User: The target is a cytoplasmic protein from Photorhabdus.

Target sequence: MRVISRTPFIEAQKRFPNERDAIQGVYLLLKSLNVKTPLELKQYFPSLDRFKYRARWWCIDIGGNNVRLLAFIEFSMGHCYIKHILSHTEYDKLTDYYRRNRA

Starting nanobody: EVQLVESGGGLVQPGRSLTLSCAASGFTLRDYLTGWYRQAPGKQRELVAAIFRKYILYADSVKGRFTISRDNAKNSIYLQMNSLRPEDTALYYCARDDDDDDEAPNLVWGQGTQVTVSS

A model of the two together, with the target as the first chain:
Amino acid sequence: MRVISRTPFIEAQKRFPNERDAIQGVYLLLKSLNVKTPLELKQYFPSLDRFKYRARWWCIDIGGNNVRLLAFIEFSMGHCYIKHILSHTEYDKLTDYYRRNRA
Amino acid sequence: EVQLVESGGGLVQPGRSLTLSCAASGFTLRDYLTGWYRQAPGKQRELVAAIFRKYILYADSVKGRFTISRDNAKNSIYLQMNSLRPEDTALYYCARDDDDDDEAPNLVWGQGTQVTVSS
């Protein structure tokens, strides 16, 4: 897929050094995969799930439950726009914010 | 220059095992996402297993039966294939991701090794 961009992965590796190999591995794997549907992507990332509060936003767990990737994915074009790479705690706060501030 | 050479394919009966090998030259395997892909006749090439440093991933269809490994000293990756099924019949490729931030993936491929599972 076309992954926009590499920068969030670089910053996340600095913030989560114990998960560095997994974070870089997910970046490289998303970049190398040629998948066209959520079902195809899920066969490589079983944790793939929709983000409830934004259309076409998806989440993937990295390093078990320690780090979460949040992205906008246009499957028909094979484009992946990285929105956040967060700790579990930060992700919960982000979800709570979007629940309260639906627009 | 950058080369990947697969070996270890063959004809085997269902339920048997094979080990595929991929020798790399012109780059250090540890620093790149590398893996095994397969293509059955009339089908698209699919990722089977990938490795990057300590990160390992399998396609759901092979999980628990196949094991990818890397020997950094030999600059090689391996695919141990256990409990082989007729549907595992394919041409198996070793591949490396081309590290280009802004492009669609440009994988570097080996020539492939044939695995045929038939009774």
């Amino acid at each position: 897929m076309r992954v926009i961009s590499r920068t969030p992965f670089i910053e996340a590796q600095k913030r989560f050094p114990n998960e560095r190999d997994a974070i870089q591995g997910v970046y490289l794997l998303l970049k190398s995969l040629n998948v066209k549907t959520p079902l195809e992507l899920k066969q490589y990332f079983p944790s793939l799930d929709r983000f409830k509060y934004r259309a076409r936003w998806w989440c993937i767990d990295i390093g078990g439950n320690n780090v979460r990737l949040l992205a906008f994915i246009e499957f028909s074009m094979g484009h992946c726009y990285i929105k956040h790479i967060l700790s579990h705690t930060e992700y919960d706060k982000l979800t709570d914010y979007y629940r309260r501030n639906r627009a | 220059e950058v080369q990947l050479v697969e070996s270890g394919g063959g004809l085997v009966q269902p339920g048997r095992s094979l080990t595929l090998s991929c020798a790399a030259s012109g780059f250090t395997l540890r620093d790149y996402l590398t893996g095994w892909y397969r293509q059955a006749p009339g089908k698209q090439r699919e990722l089977v297993a990938a490795i990057f440093r300590k990160y390992i991933l399998y396609a759901d269809s092979v999980k628990g039966r196949f094991t990818i490994s890397r020997d950094n000293a030999k600059n090689s990756i391996y695919l141990q294939m256990n409990s082989l099924r007729p549907e595992d019949t394919a041409l198996y490729y070793c591949a490396r991701d081309d590290d280009d931030d802004d492009e669609a993936p440009n994988l570097v491929w080996g020539q492939g090794t044939q695995v045929t599972v038939s009774s």

Advisor: All structures and effects on binding here are a prediction model's presumably reasonable guesses, not measurements.

User: What do F52->Q and Y55->T do in the binder's CDR2?

Advisor: F52 rests on target Q24 and L28, and Y55 on A22, G25 and V26 of the same helix. The variant is far less likely to bind, by the model. It has no reliable placement, perhaps because small or polar side chains cannot replace rings covering that helix.

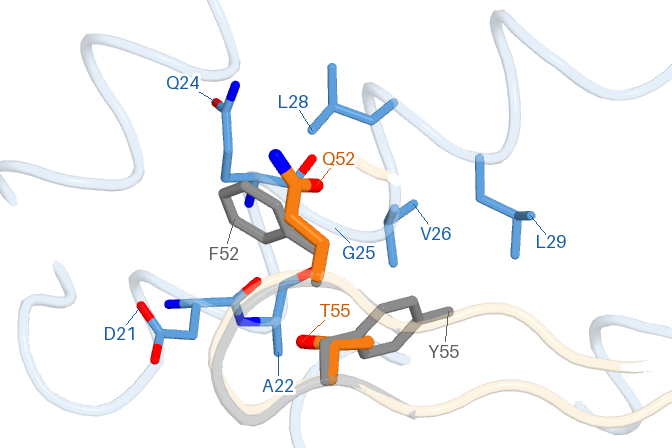
F52->Q and Y55->T are overlaid on the earlier pose near target Q24, G25 and L28, with old side chains gray, new ones orange and target residues blue. Here and below, any dashes link polar atoms that lie close in one sampled model; a bond that most other predictions lack is treated as absent in the text.

User: What about P105->A in CDR3?

Advisor: P105 grazes target M1, K31 and S32. Alanine outperforms it in silico and joins the baseline. It packs against target K31 and S32 and makes a backbone hydrogen bond with K31, plausibly using the amide hydrogen proline lacks. Binder E103 also gains backbone pairing with target V3 and packing on I4.

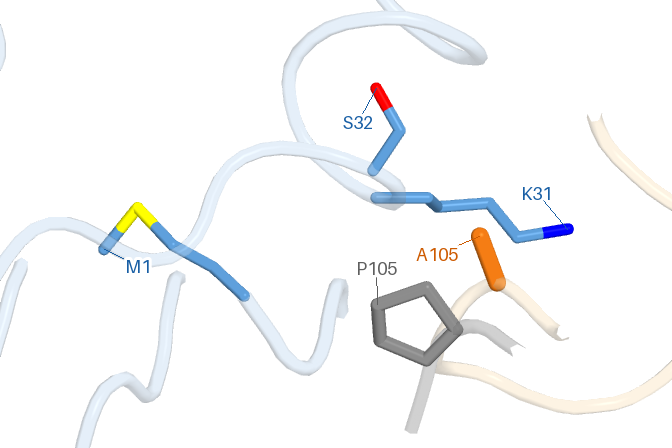
P105->A is shown beside target M1, K31 and S32.

User: And A105->Y?

Advisor: A105 sits against target K31 and S32. Tyrosine underperforms badly in silico. No dependable pose emerges, suggesting too little room for a ring.

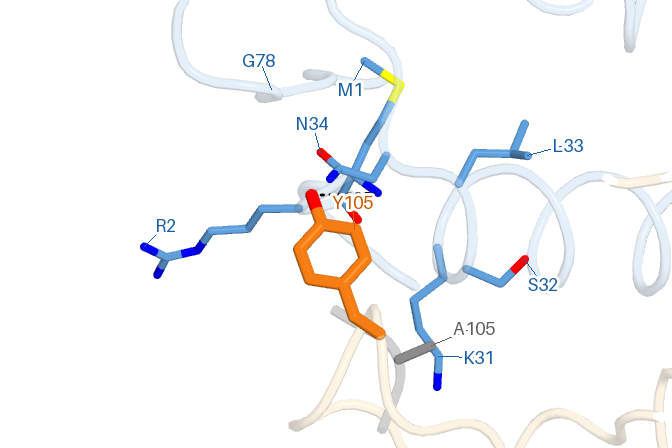
A105->Y appears near target K31, S32 and L33.

User: How does Y55->F fare?

Advisor: Y55 covers target A22, G25 and V26. The model finds the phenylalanine version more likely to bind, so it is kept. F55 retains those contacts and adds target L29; this nonpolar patch probably prefers a ring without a hydroxyl.

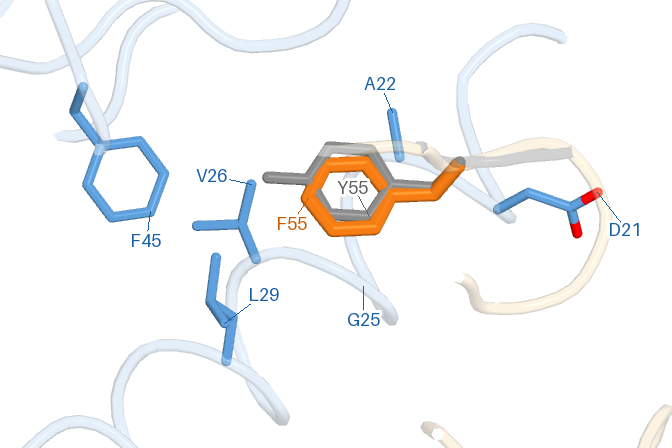
Y55->F faces target A22, G25, V26 and L29.

User: What happens with L57->F in CDR2?

Advisor: L57 touches target L29, Y44 and F45. This step falls far below the baseline in silico. F57 keeps only L29, and binder F55 loses target V26. Despite new polar contacts elsewhere, the added bulk seems to unseat CDR2.

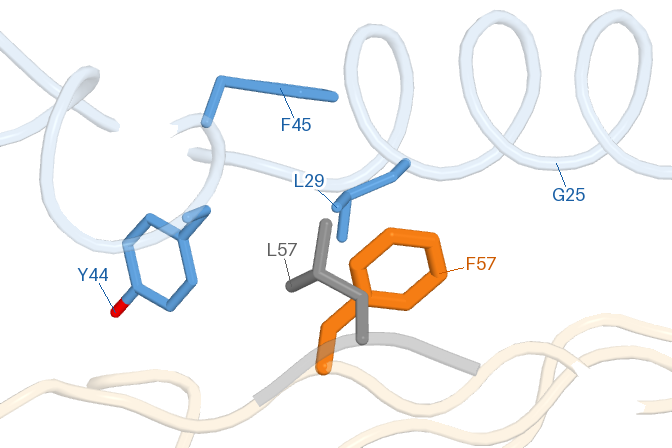
L57->F is drawn with target L29, Y44 and F45.

User: And F52->T, D99->Y and A105->Q together?

Advisor: F52 lies on target Q24, G25 and L28, D99 brushes L28, and A105 meets K31 and S32. Binding is much less likely, by the model. Without a trustworthy pose, no single substitution can be blamed.

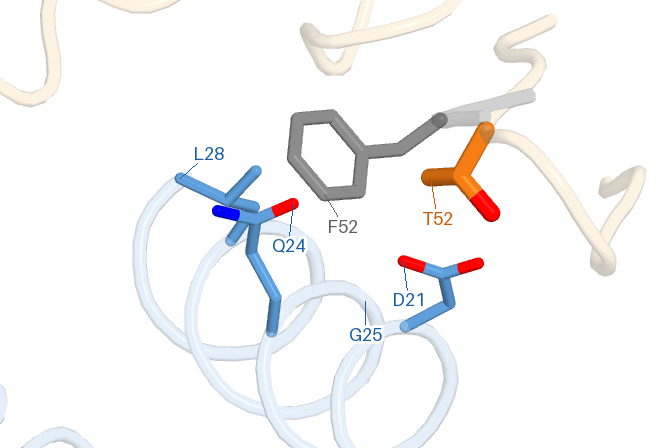
F52->T is shown by target Q24, G25 and L28.

User: What about L57->A with D102->E?

Advisor: L57 contacts target L29, Y44 and F45, while D102 has a backbone hydrogen bond to target K31. The pair outperforms in silico and enters the baseline. E102 keeps that bond, and A57 hardly reaches L29. Reduced crowding may help, but the contacts do not explain the gain, and neither substitution is isolated.

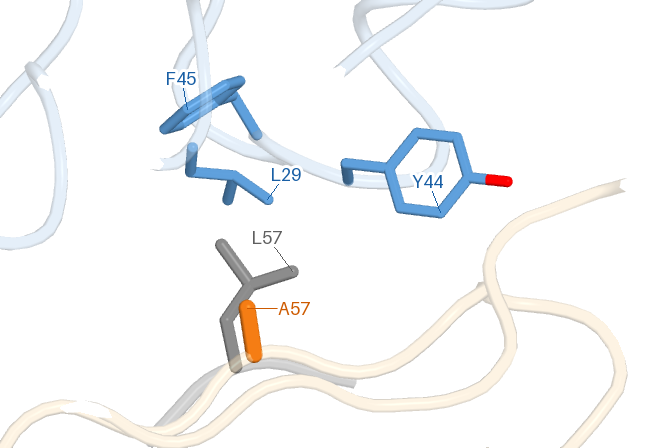
L57->A appears beside target L29, Y44 and F45.

User: How about L33->Y, A57->I and D101->W?

Advisor: Binder L33, in CDR1, leans on target L28, A57 skims L29, and D101 forms a salt bridge with R6. The model rates this variant far less likely to bind and cannot place it confidently. All three side chains grow, so crowding is possible.

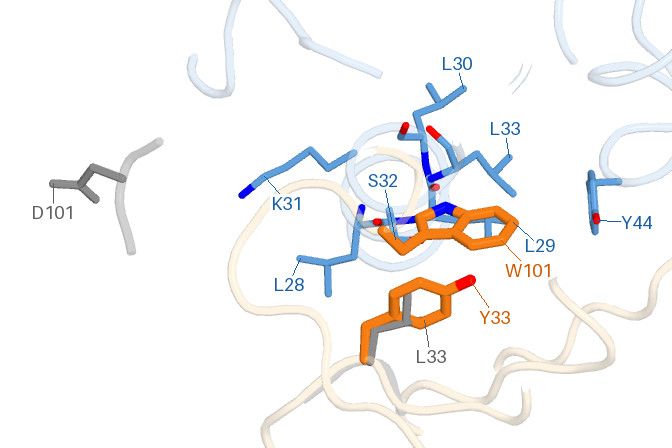
L33->Y and D101->W are laid onto the earlier pose, with target L28, L29 and K31.

User: And L33->W, F52->T and A59->M?

Advisor: Binder L33 touches target L28, F52 covers Q24, G25 and L28, and A59 meets Y44. The combination underperforms in silico. W33 spreads across target G25, L28, L29 and S32, and M59 keeps Y44, but T52 scarcely reaches the helix. Losing the F52 ring may outweigh the tryptophan's added packing.

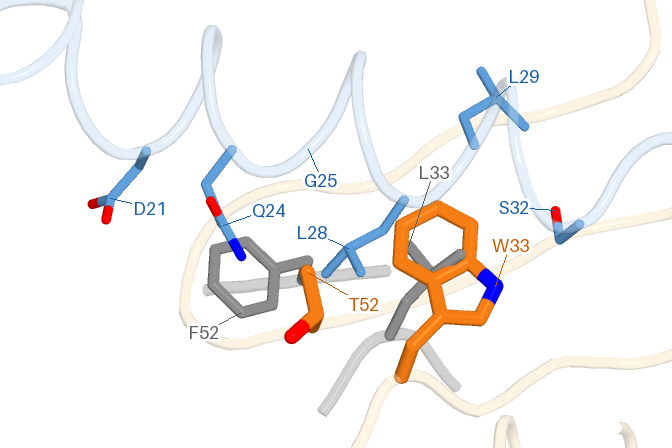
L33->W and F52->T are shown against target G25, L28, L29 and S32.

User: What do K54->R and E103->D do?

Advisor: K54 grazes target D21. E103 packs against target R2 and I4, with a salt bridge to R2 and backbone pairing with V3. Binding is about equally likely, by the model, so the baseline stays. R54 gains a salt bridge to D21, while the shorter D103 loses I4 and the R2 bridge; the effects may cancel.

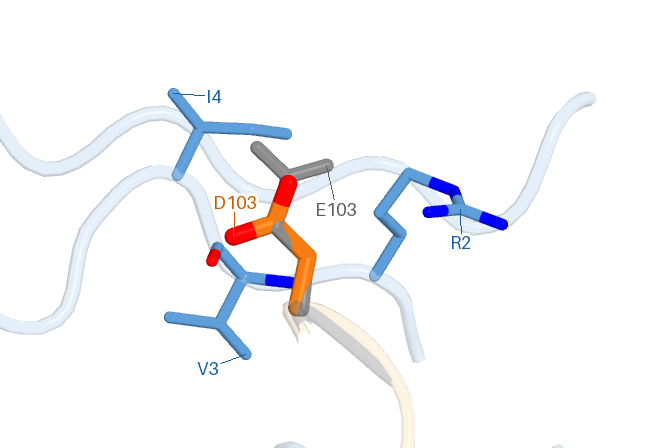
E103->D lies beside target R2, V3 and I4.

User: What about R53->N, F55->Y and A105->D?

Advisor: R53 touches target D21, F55 covers A22, G25, V26 and L29, and A105 holds K31 and S32. This step underperforms heavily in silico. N53 and Y55 preserve their contacts, but D105 barely meets K31, and binder E102 and E103 lose their backbone bonds to the target. CDR3 appears dislodged, and the restored hydroxyl probably adds a cost.

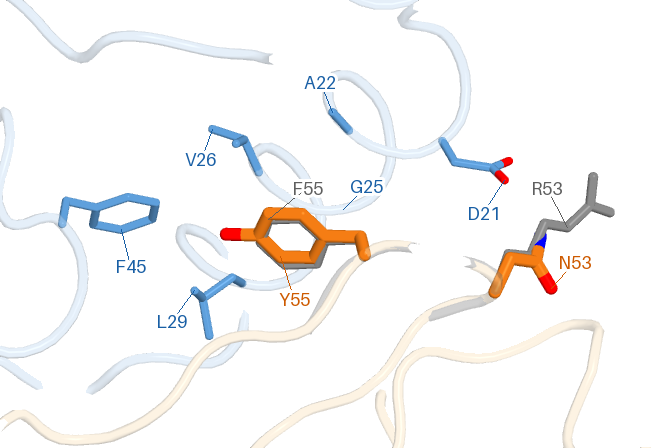
F55->Y and R53->N appear with target D21, A22, V26 and L29.

User: And F55->Q alone?

Advisor: F55 spans target A22, G25, V26 and L29. With glutamine, the model makes binding far less likely. Q55 reaches only A22, and binder D60 loses its backbone bond with target Q43. A flexible amide is presumably a poor cover for this hydrophobic patch.

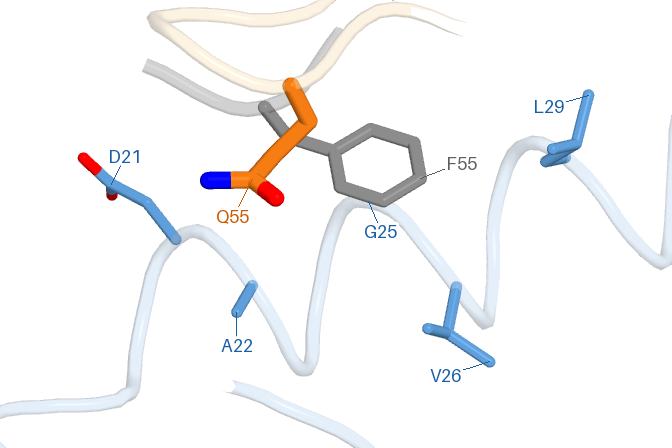
F55->Q is drawn near target A22, G25, V26 and L29.

User: What does D101->W do by itself?

Advisor: D101 pairs its charge with target R6. The variant performs comparably in silico and is not kept. W101 only brushes R6, while binder D97 gains a salt bridge to target K31. The R6 bridge therefore looks replaceable.

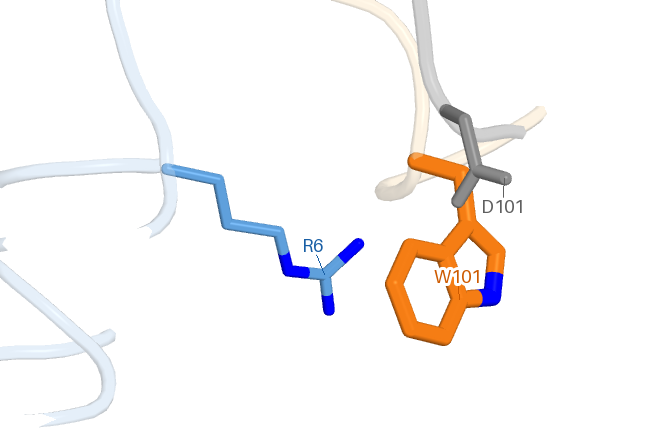
D101->W is shown with target R6.

User: How about L33->F, K54->S and E103->Y?

Advisor: Binder L33 touches target L28, K54 skims D21, and E103 lies along R2, V3 and I4. The trio is more likely to bind, by the model, and becomes the baseline. F33 covers target L28, L29 and S32, S54 hydrogen-bonds to D21, and Y103 keeps the strand packing and backbone pairing.

CDR3 also rearranges: D97, D99 and D101 gain bonds to target K31, E102 and A105 lose theirs, and D101 releases target R6. Broader packing and serine's hydrogen bonding may both help, but the credit cannot be divided.

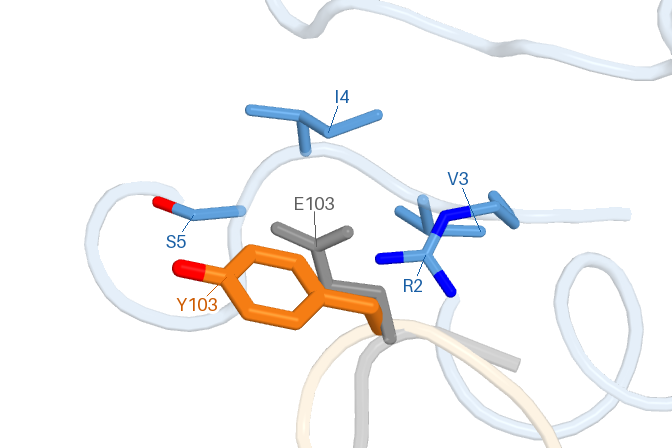
E103->Y appears along target R2, V3 and I4.

User: And A104->V?

Advisor: A104 lightly touches target M1, R2 and K31. Performance is level in silico, so alanine stays. Valine packs against R2, apparently too peripheral a contact to matter.

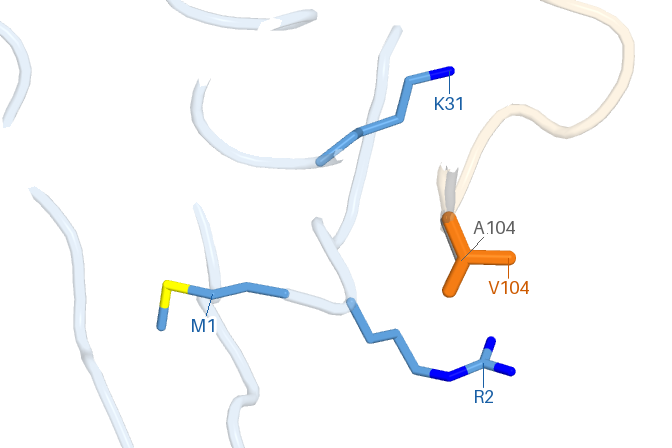
A104->V is drawn beside target M1, R2 and K31.

User: What about F52->Q, R53->N and F55->H?

Advisor: F52 contacts target Q24 and L28, R53 meets D21, and F55 covers A22, G25, V26 and L29. The variant underperforms severely in silico. It finds no convincing pose, plausibly because both hydrophobic rings give way to polar groups.

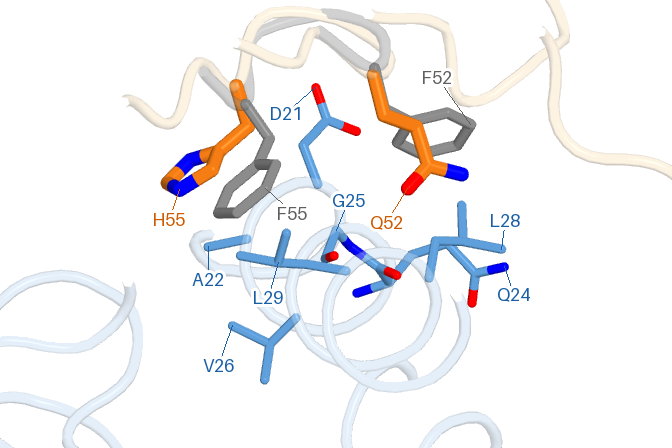
F55->H and F52->Q are overlaid on the earlier pose by target Q24, G25, L28 and L29.

User: How does Y103->L fare?

Advisor: Y103 rests on target R2 and I4 and pairs with the V3 backbone. Leucine leaves the design about as likely to bind, by the model, and is not adopted. It preserves those contacts while the bonds around target K31 reshuffle, so a ring seems unnecessary.

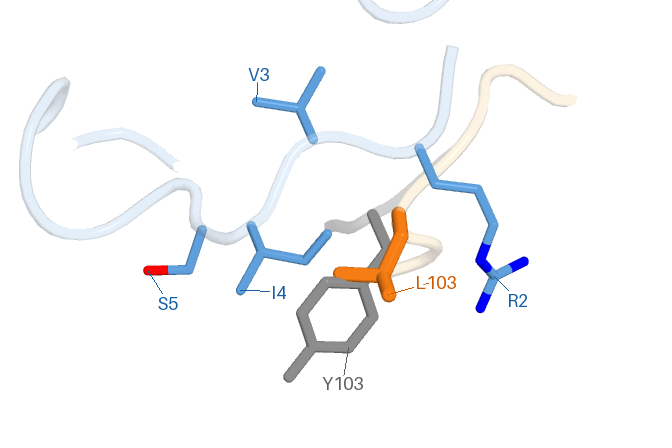
Y103->L is shown along target R2, V3 and I4.

User: And Y103->F?

Advisor: The baseline's Y103 again lies along target R2, V3 and I4. Phenylalanine roughly matches it in silico, so tyrosine remains. The contacts are unchanged, suggesting the hydroxyl contributes little.

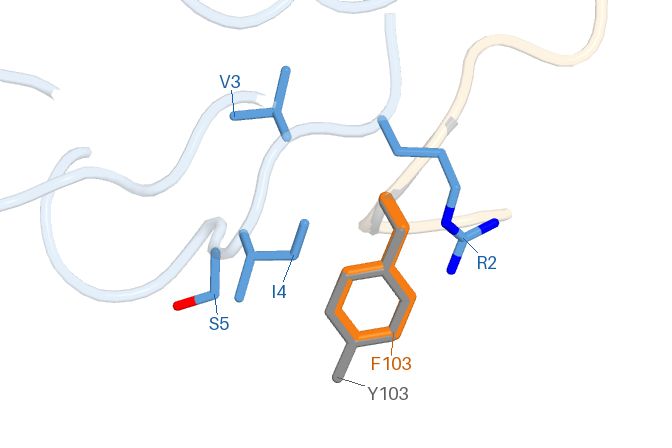
Y103->F appears beside target R2, V3 and I4.

User: Which design comes out best?

Advisor: It carries L33->F, K54->S, Y55->F, L57->A, D102->E, E103->Y and P105->A. By the model, it is far more likely to bind than the starting nanobody, with a confidently predicted interface.

Final sequence: EVQLVESGGGLVQPGRSLTLSCAASGFTLRDYFTGWYRQAPGKQRELVAAIFRSFIAYADSVKGRFTISRDNAKNSIYLQMNSLRPEDTALYYCARDDDDDEYAANLVWGQGTQVTVSS

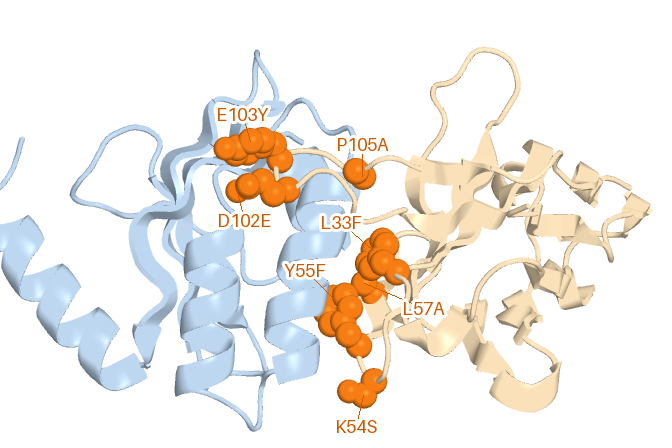
The whole complex shows the target in pale blue and the binder in pale orange, with side chains that differ from the start as orange spheres.

User: What does this target want from a binder?

Advisor: The predictions favor hydrophobic rings over the target helix from A22 to S32. Binder F55 has the clearest support, while the evidence for F52 and F33 comes from combined steps. Nearby, binder S54 offers hydrogen bonds to target D21, and binder L47, A59 and D60 hold the region around target Q43 and Y44.

In CDR3, they favor a small alanine at 105 and backbone pairing from 103 to target V3, where tyrosine, leucine and phenylalanine serve similarly. Acidic binder residues face target R6 and K31, though the individual pairings appear interchangeable.

They argue against polar replacements at binder positions 52 and 55, and against bulky side chains at 57 or 105.